The target is a CMP/dCMP deaminase zinc-binding protein from Actinomycetota.

Target sequence: MHQETARDVHWLRMAIALSQQARAAGDEPFGALLVGAGGVLLAQERNSVVTDRDVSAHPELKLAVWAGRNLDPEVARLTTMYTSCENCAMCAAAMVWANLGTLVYSLSGTSLTELQGPRHTTMTIRAREIFLHTSRPVEVRGPLIEEEARAVHAGYWA

Starting nanobody, numbered sequentially along the chain: EVQLQASGGGLVQAGGSLRLSCAASGSIFLAAVAAWYRQSPGKERELVAKSKFGIITYADSVKGRFTISNDAAKNTVDLQMNSLKPEDTAVYYCNALKRISGDVDDPENYVWGQGTQVTVSS

The two are predicted to dock like this:
Amino acid sequence: MHQETARDVHWLRMAIALSQQARAAGDEPFGALLVGAGGVLLAQERNSVVTDRDVSAHPELKLAVWAGRNLDPEVARLTTMYTSCENCAMCAAAMVWANLGTLVYSLSGTSLTELQGPRHTTMTIRAREIFLHTSRPVEVRGPLIEEEARAVHAGYWA
Amino acid sequence: EVQLQASGGGLVQAGGSLRLSCAASGSIFLAAVAAWYRQSPGKERELVAKSKFGIITYADSVKGRFTISNDAAKNTVDLQMNSLKPEDTAVYYCNALKRISGDVDDPENYVWGQGTQVTVSS
């Protein structure tokens, strides 16, 4: 396994663990974290949309907000978001505004849409597409270990 | 609960070197924000070196002589001190952010270690 992929898998498993915690708390099964240059864990979050009654309480948005408050732009550019599931459009845009340089995700937005089925509101535009329309590049890696992330969603969207 | 312990001080001749180590107990994550300060008798505590999310800052008086670094395997933040001068004599303290996701501008999110004495003889 390539060293970059092994590091990505390590961090993605932590994001997936956070998604399990969100589900256990009664929230949507999503988790994410920020890792700085040199492999330093800076922040972590989980979904709290249900328990906070806040449609914006996505882990990725919370992390982007935290980064905007706490990281100089140069530090943010070298920071990677690891997320259990590909950012929705809201959270992808938030990464741009927060100057975050890299997205690594496990479960793809396409796979999530398949799990949710036709009864749930979905967005078809993907994070990679949003990043094509920004003045700042965002590197994207994924999907990786999708089956591990998918397992946390079993039965949730039924 | 987070606790910090600074070690590695001692007596050294001018021109010599010492390596200080700040170790965390519990689940602290030293690599996010950590700093070394020093205090001489009768003076206020002053910043020596700070690592904030990979951005490193040094006091002018130590630039080029001191290096701050972390060791993830040992969960420590170290200060390598070279070309020591008698003016570097002080008690050295480490300071770190208590937990990840903390607001870095809130002093309540930081913890201090006990000091370690560095004495540089002429």

All structures and outcomes here come from comparing computer predictions, not from measurements.

Trial 1. What happens when the binder's Phe29 goes to Arg, Phe53 to Ile and Val104 to His?

Result: The mutations are expected to hurt. In the starting design, our template, Phe29 (CDR1) rests on target Val40 and Leu41, Phe53 (CDR2) on target Leu42, Trp66 and Leu71, and Val104 (CDR3) on target Asn70. The variant cannot be placed confidently, so poorer hydrophobic packing is only a possible cause.

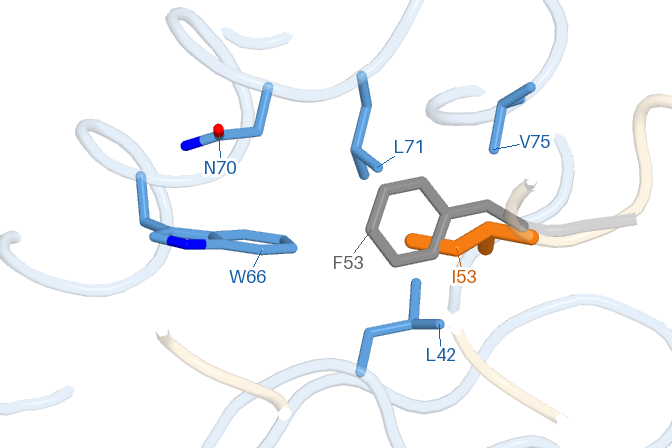
Phe53 to Ile, overlaid on the template's pose near target Leu42 and Trp66, with the old side chain gray, the new orange and target residues blue. In every panel, a dashed line is a polar contact in that particular model; the description keeps to bonds found in a majority of the models.

Trial 2. How about Phe53 to Tyr, Ile55 to Glu and Gly102 to Ala?

Result: By the model, binding is less likely. The new contacts are uncertain, but a hydroxyl at binder position 53 and a charge where Ile55 meets target Val75 may suit this nonpolar surface poorly.

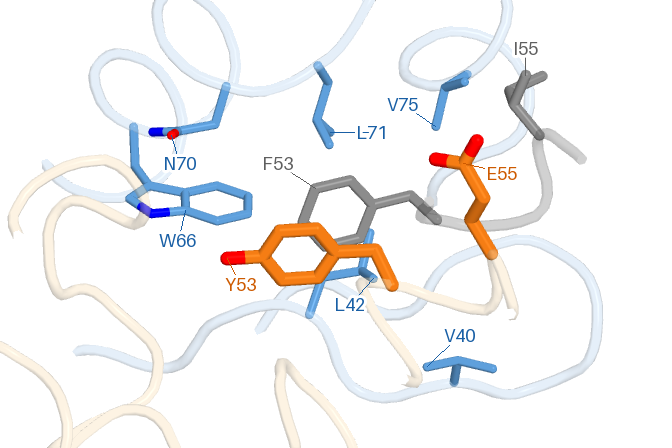
Phe53 to Tyr and Ile55 to Glu, near target Leu42, Trp66 and Val75.

Trial 3. What do Phe53 to Leu and Ser101 to Phe do?

Result: They are expected to hurt, and no reliable pose emerges. The template's Ser101 lies against target Ala43 and hydrogen-bonds with target Leu42, Gln44 and Trp66. A bulky ring may not fit there.

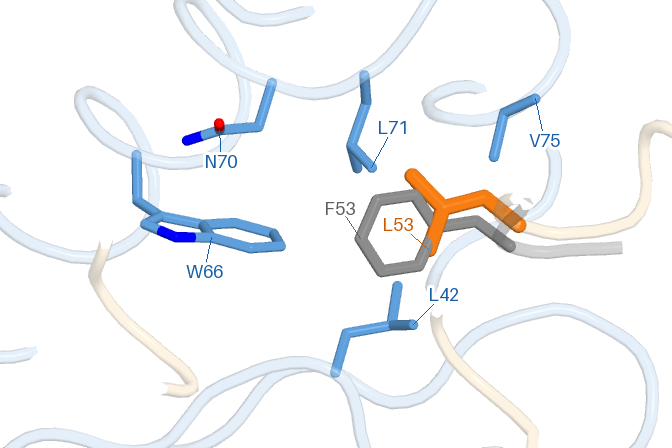
Phe53 to Leu, near target Leu42, Trp66 and Leu71.

Trial 4. What follows from Ile100 to Phe and Val104 to Gln?

Result: The model rates this variant less likely to bind. The binder's Ile100 lies along the target strand from Leu41 to Gln44, while its Val104 packs against target Asn70. The replacements might disturb either fit, though their placement is unresolved.

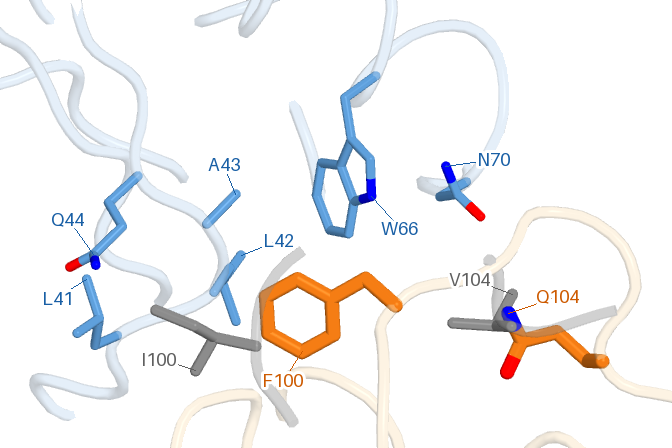
Ile100 to Phe and Val104 to Gln, overlaid on the template's pose near target Leu41, Gln44 and Asn70.

Trial 5. How do Ala31 to Leu, Ile100 to Pro and Asp103 to Pro fare?

Result: This set is expected to hurt. In the template, Ala31 sits against target Val40, and Asp103 grazes target Asn70. Leucine adds bulk and prolines restrict the loop, but without a dependable pose the cause stays open.

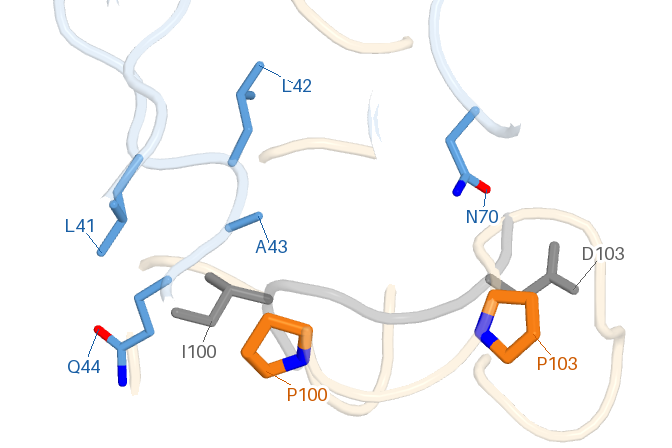
Ile100 to Pro and Asp103 to Pro, overlaid on the template's pose near target Leu41 and Asn70.

Trial 6. What about Phe29 to Asn, Leu97 to Lys and Ile100 to Pro?

Result: Binding is less likely, by the model, and the new contacts are unclear. Polar asparagine may replace Phe29 poorly against target Val40 and Leu41. The binder's Leu97 has no consistent target contact, so any effect there may be indirect.

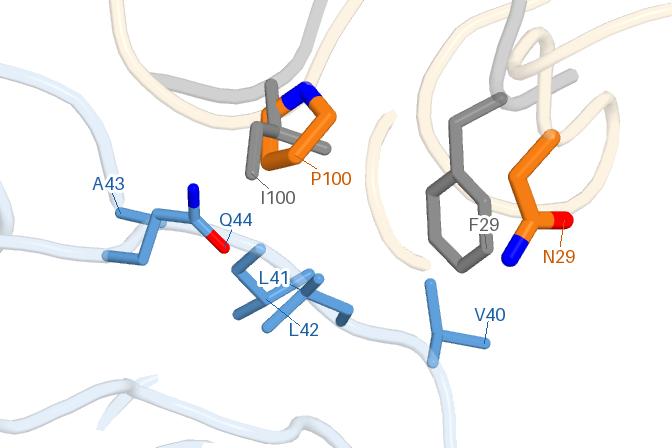
Ile100 to Pro and Phe29 to Asn, near target Val40 through Gln44.

Trial 7. What happens with Ser101 to Gly, Gly102 to Ala and Asp103 to Gln?

Result: The mutations are expected to help, and this variant becomes the template. Its Gln103 hydrogen-bonds to target Asn70, which aspartate only brushed; the longer, neutral amide may reach it better. Gly101 gives up contacts with target Ala43 and Gln44 but keeps backbone hydrogen bonds to target Leu42 and Trp66. Ala102 also retains its backbone bond to that tryptophan. No single mutation can take the credit.

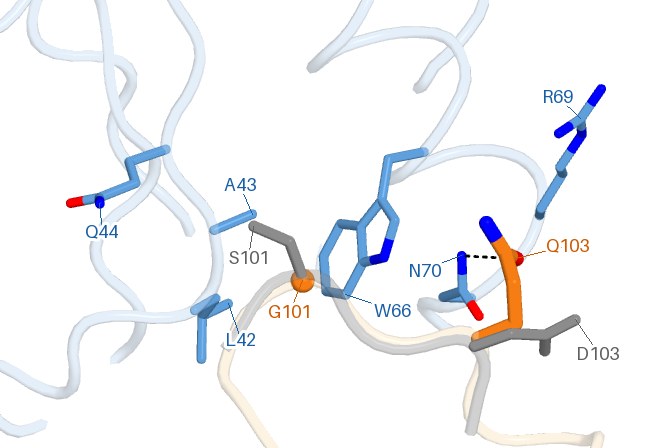
Ser101 to Gly and Asp103 to Gln, near target Leu42, Trp66 and Asn70.

Trial 8. How do Phe53 to Leu, Ile100 to Leu and Val104 to Ile compare?

Result: The model finds binding far less likely and cannot settle on a pose. The template's residues meet target Leu42, Trp66 and Leu71 (Phe53), Leu41 and Gln44 (Ile100), and Asn70 (Val104). All the replacements remain hydrophobic, suggesting that shape matters too.

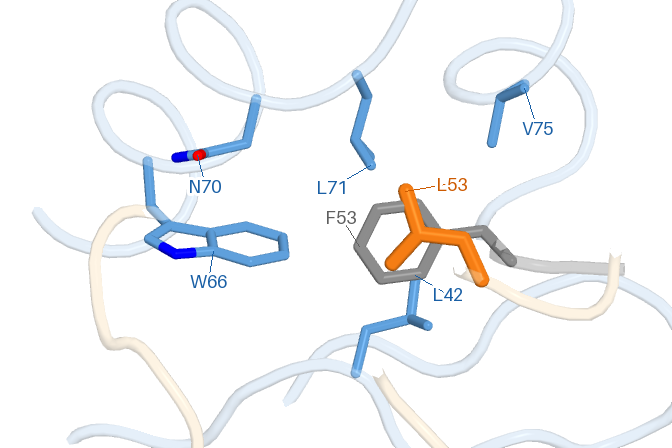
Phe53 to Leu, beside target Leu42, Trp66 and Leu71.

Trial 9. What comes of Ile100 to Pro and Gly101 to Ser?

Result: The pair is expected to hurt. Both binder positions lie against the target strand carrying Leu41 and Leu42. Adding proline while removing flexible glycine may strain the backbone pairing, though no trustworthy structure confirms this.

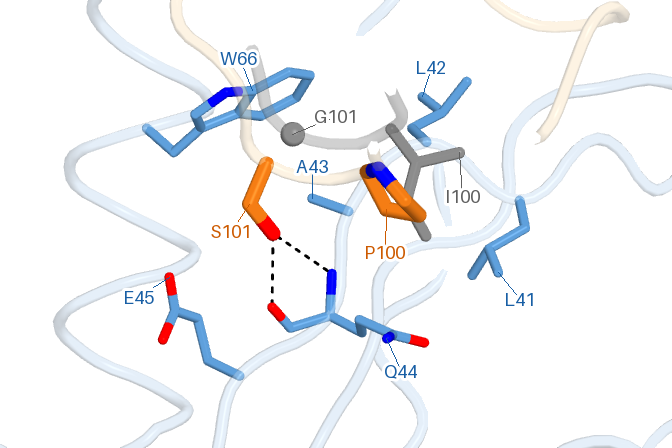
Gly101 to Ser and Ile100 to Pro, near target Leu41, Leu42 and Trp66.

Trial 10. What do Ala31 to Gly and Ala32 to Ile do?

Result: By the model, binding is about equally likely, so the template stays. Binder position 31 skims target Val40 either way. Ile32 packs against target Leu42, whereas Ala32 only grazed target Val40. Meanwhile, target Val75 trades the binder's Ile55 for Phe53. An added contact need not improve a design.

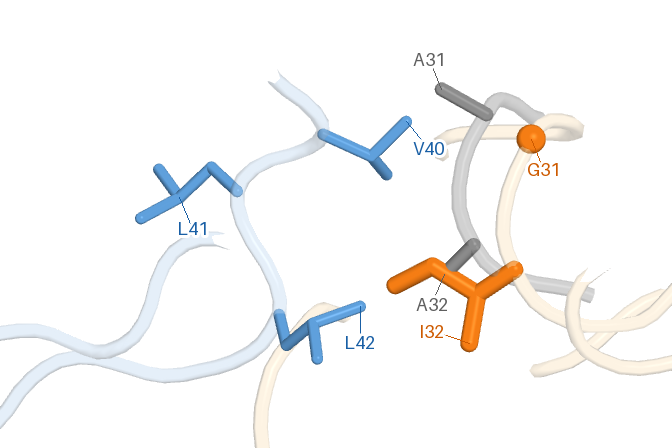
Ala32 to Ile and Ala31 to Gly, near target Val40, Leu41 and Leu42.

Trial 11. How about Ile55 to Thr and Gly101 to Leu?

Result: These are expected to hurt greatly. With the pose uncertain, causes must be inferred: leucine may crowd the backbone bonds to target Leu42 and Trp66, and threonine offers target Val75 less nonpolar surface.

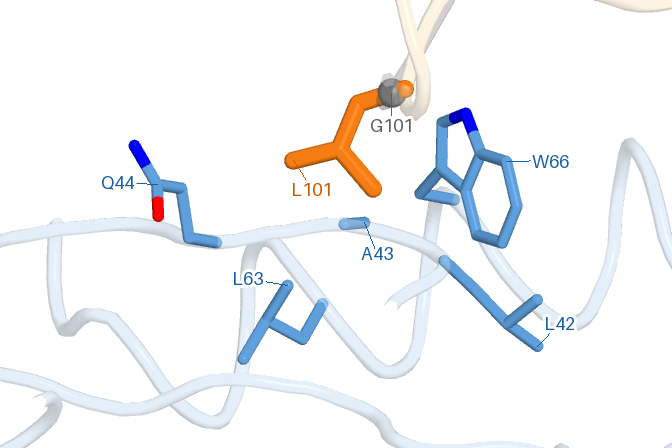
Gly101 to Leu, overlaid on the template's pose near target Leu42, Leu63 and Trp66.

Trial 12. What follows from Ala31 to Pro, Lys52 to Thr and Gly101 to Pro?

Result: The variant is far less likely to bind, by the model, and has no clear placement. The template's Ala31 and Lys52 only brush target Val40 and Asn70, respectively. Position 101 is the likelier culprit, since proline lacks a backbone NH and could disrupt pairing with target Leu42.

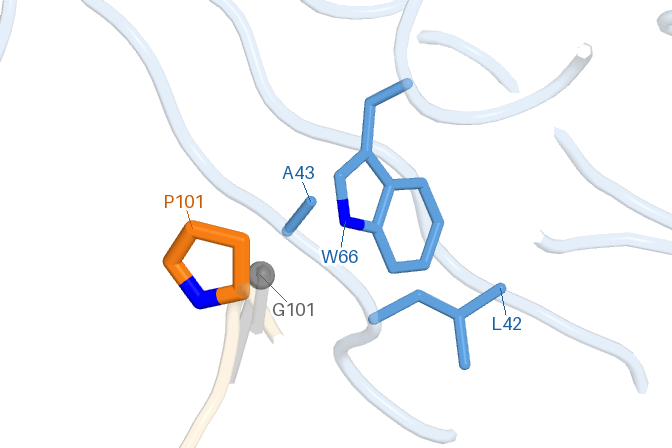
Gly101 to Pro, near target Leu42, Ala43 and Trp66.

Trial 13. How do Arg99 to Ser, Ile100 to Pro and Gln103 to Gly fare?

Result: Together they are expected to hurt badly, and the new contacts are unresolved. Glycine removes the side chain that probably supplies the hydrogen bond to target Asn70, and proline may alter packing against target Leu41 and Gln44. The template's Arg99 makes no lasting target contact.

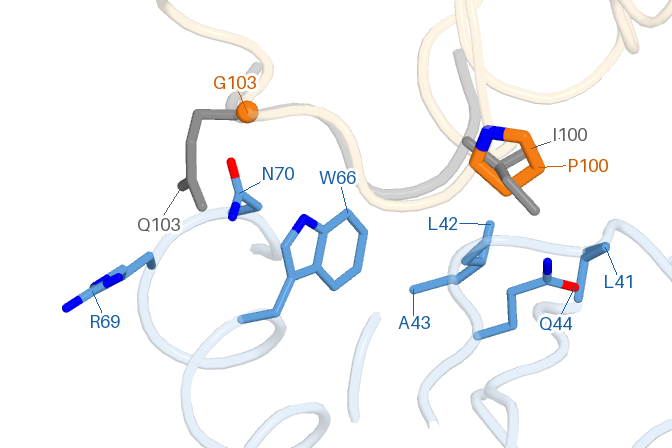
Ile100 to Pro and Gln103 to Gly, near target Leu41, Gln44 and Asn70.

Trial 14. What about Phe53 to Met and Val104 to Met?

Result: The model judges binding less likely and offers no firm pose. Flexible methionines may fit less snugly than the ring against target Trp66 or the branched valine against target Asn70.

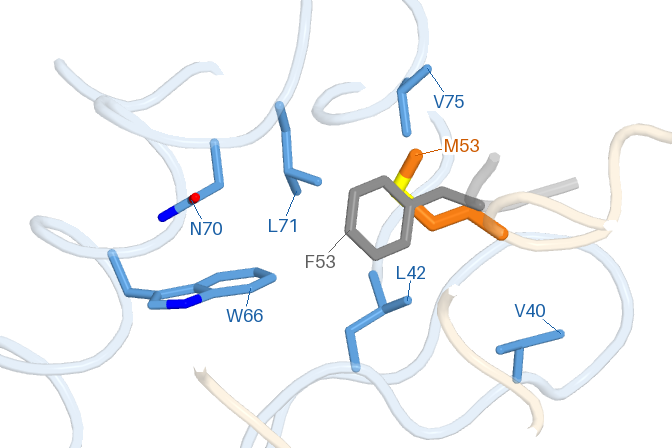
Phe53 to Met, near target Leu42, Trp66 and Leu71.

Trial 15. What happens with Phe29 to Ile and Ile100 to Pro?

Result: By the model, binding is far more likely, and both mutations are kept. In this template Phe29 no longer has a stable target contact, whereas Ile29 packs against target Leu41. Pro100 keeps contact with that leucine while losing target Gln44. Proline may steady the loop when Gly101 and Gln103 are present, but every earlier variant containing Pro100 fares worse, and its contribution cannot be separated from that of Ile29.

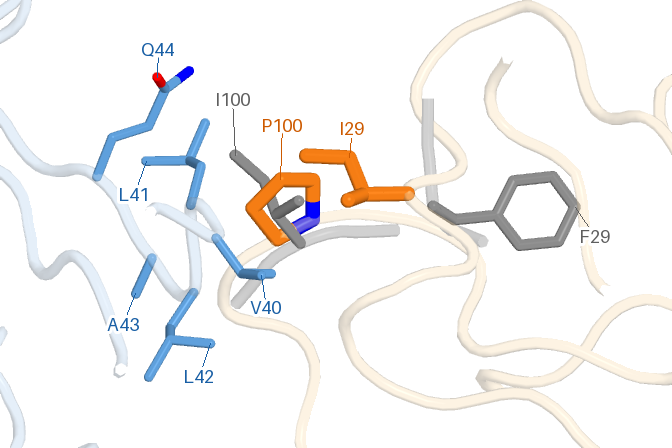
Ile100 to Pro and Phe29 to Ile, near target Val40 through Gln44.

The best design combines Phe29 to Ile, Ile100 to Pro, Ser101 to Gly, Gly102 to Ala and Asp103 to Gln. It is predicted to be far more likely to bind than the start, with moderate confidence in its interface.

Final sequence: EVQLQASGGGLVQAGGSLRLSCAASGSIILAAVAAWYRQSPGKERELVAKSKFGIITYADSVKGRFTISNDAAKNTVDLQMNSLKPEDTAVYYCNALKRPGAQVDDPENYVWGQGTQVTVSS

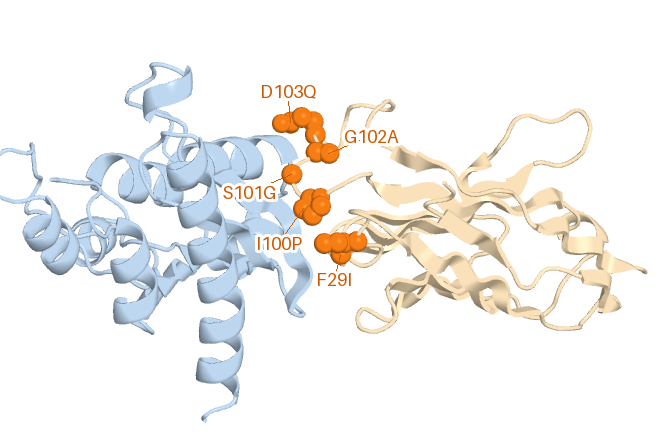
The final complex, with the target pale blue, the binder pale orange and side chains that differ from the start as orange spheres.

The predictions favor a binder that covers the target's nonpolar surface: Ile29 and Pro100 on target Leu41, a small residue at 31 by target Val40, and Ile55 on target Val75. They also favor keeping aromatic Phe53 against target Leu42, Trp66, Leu71 and Val75.

In CDR3, they favor small residues at 101 and 102, where the backbone hydrogen-bonds to target Leu42 and Trp66, followed by the amide of Gln103 and compact Val104 against target Asn70.

They disfavor bulk or proline at binder position 101, polar residues at 55, and the tested replacements for Phe53 and Val104. Because every trial combines mutations, these preferences for individual positions remain inferences.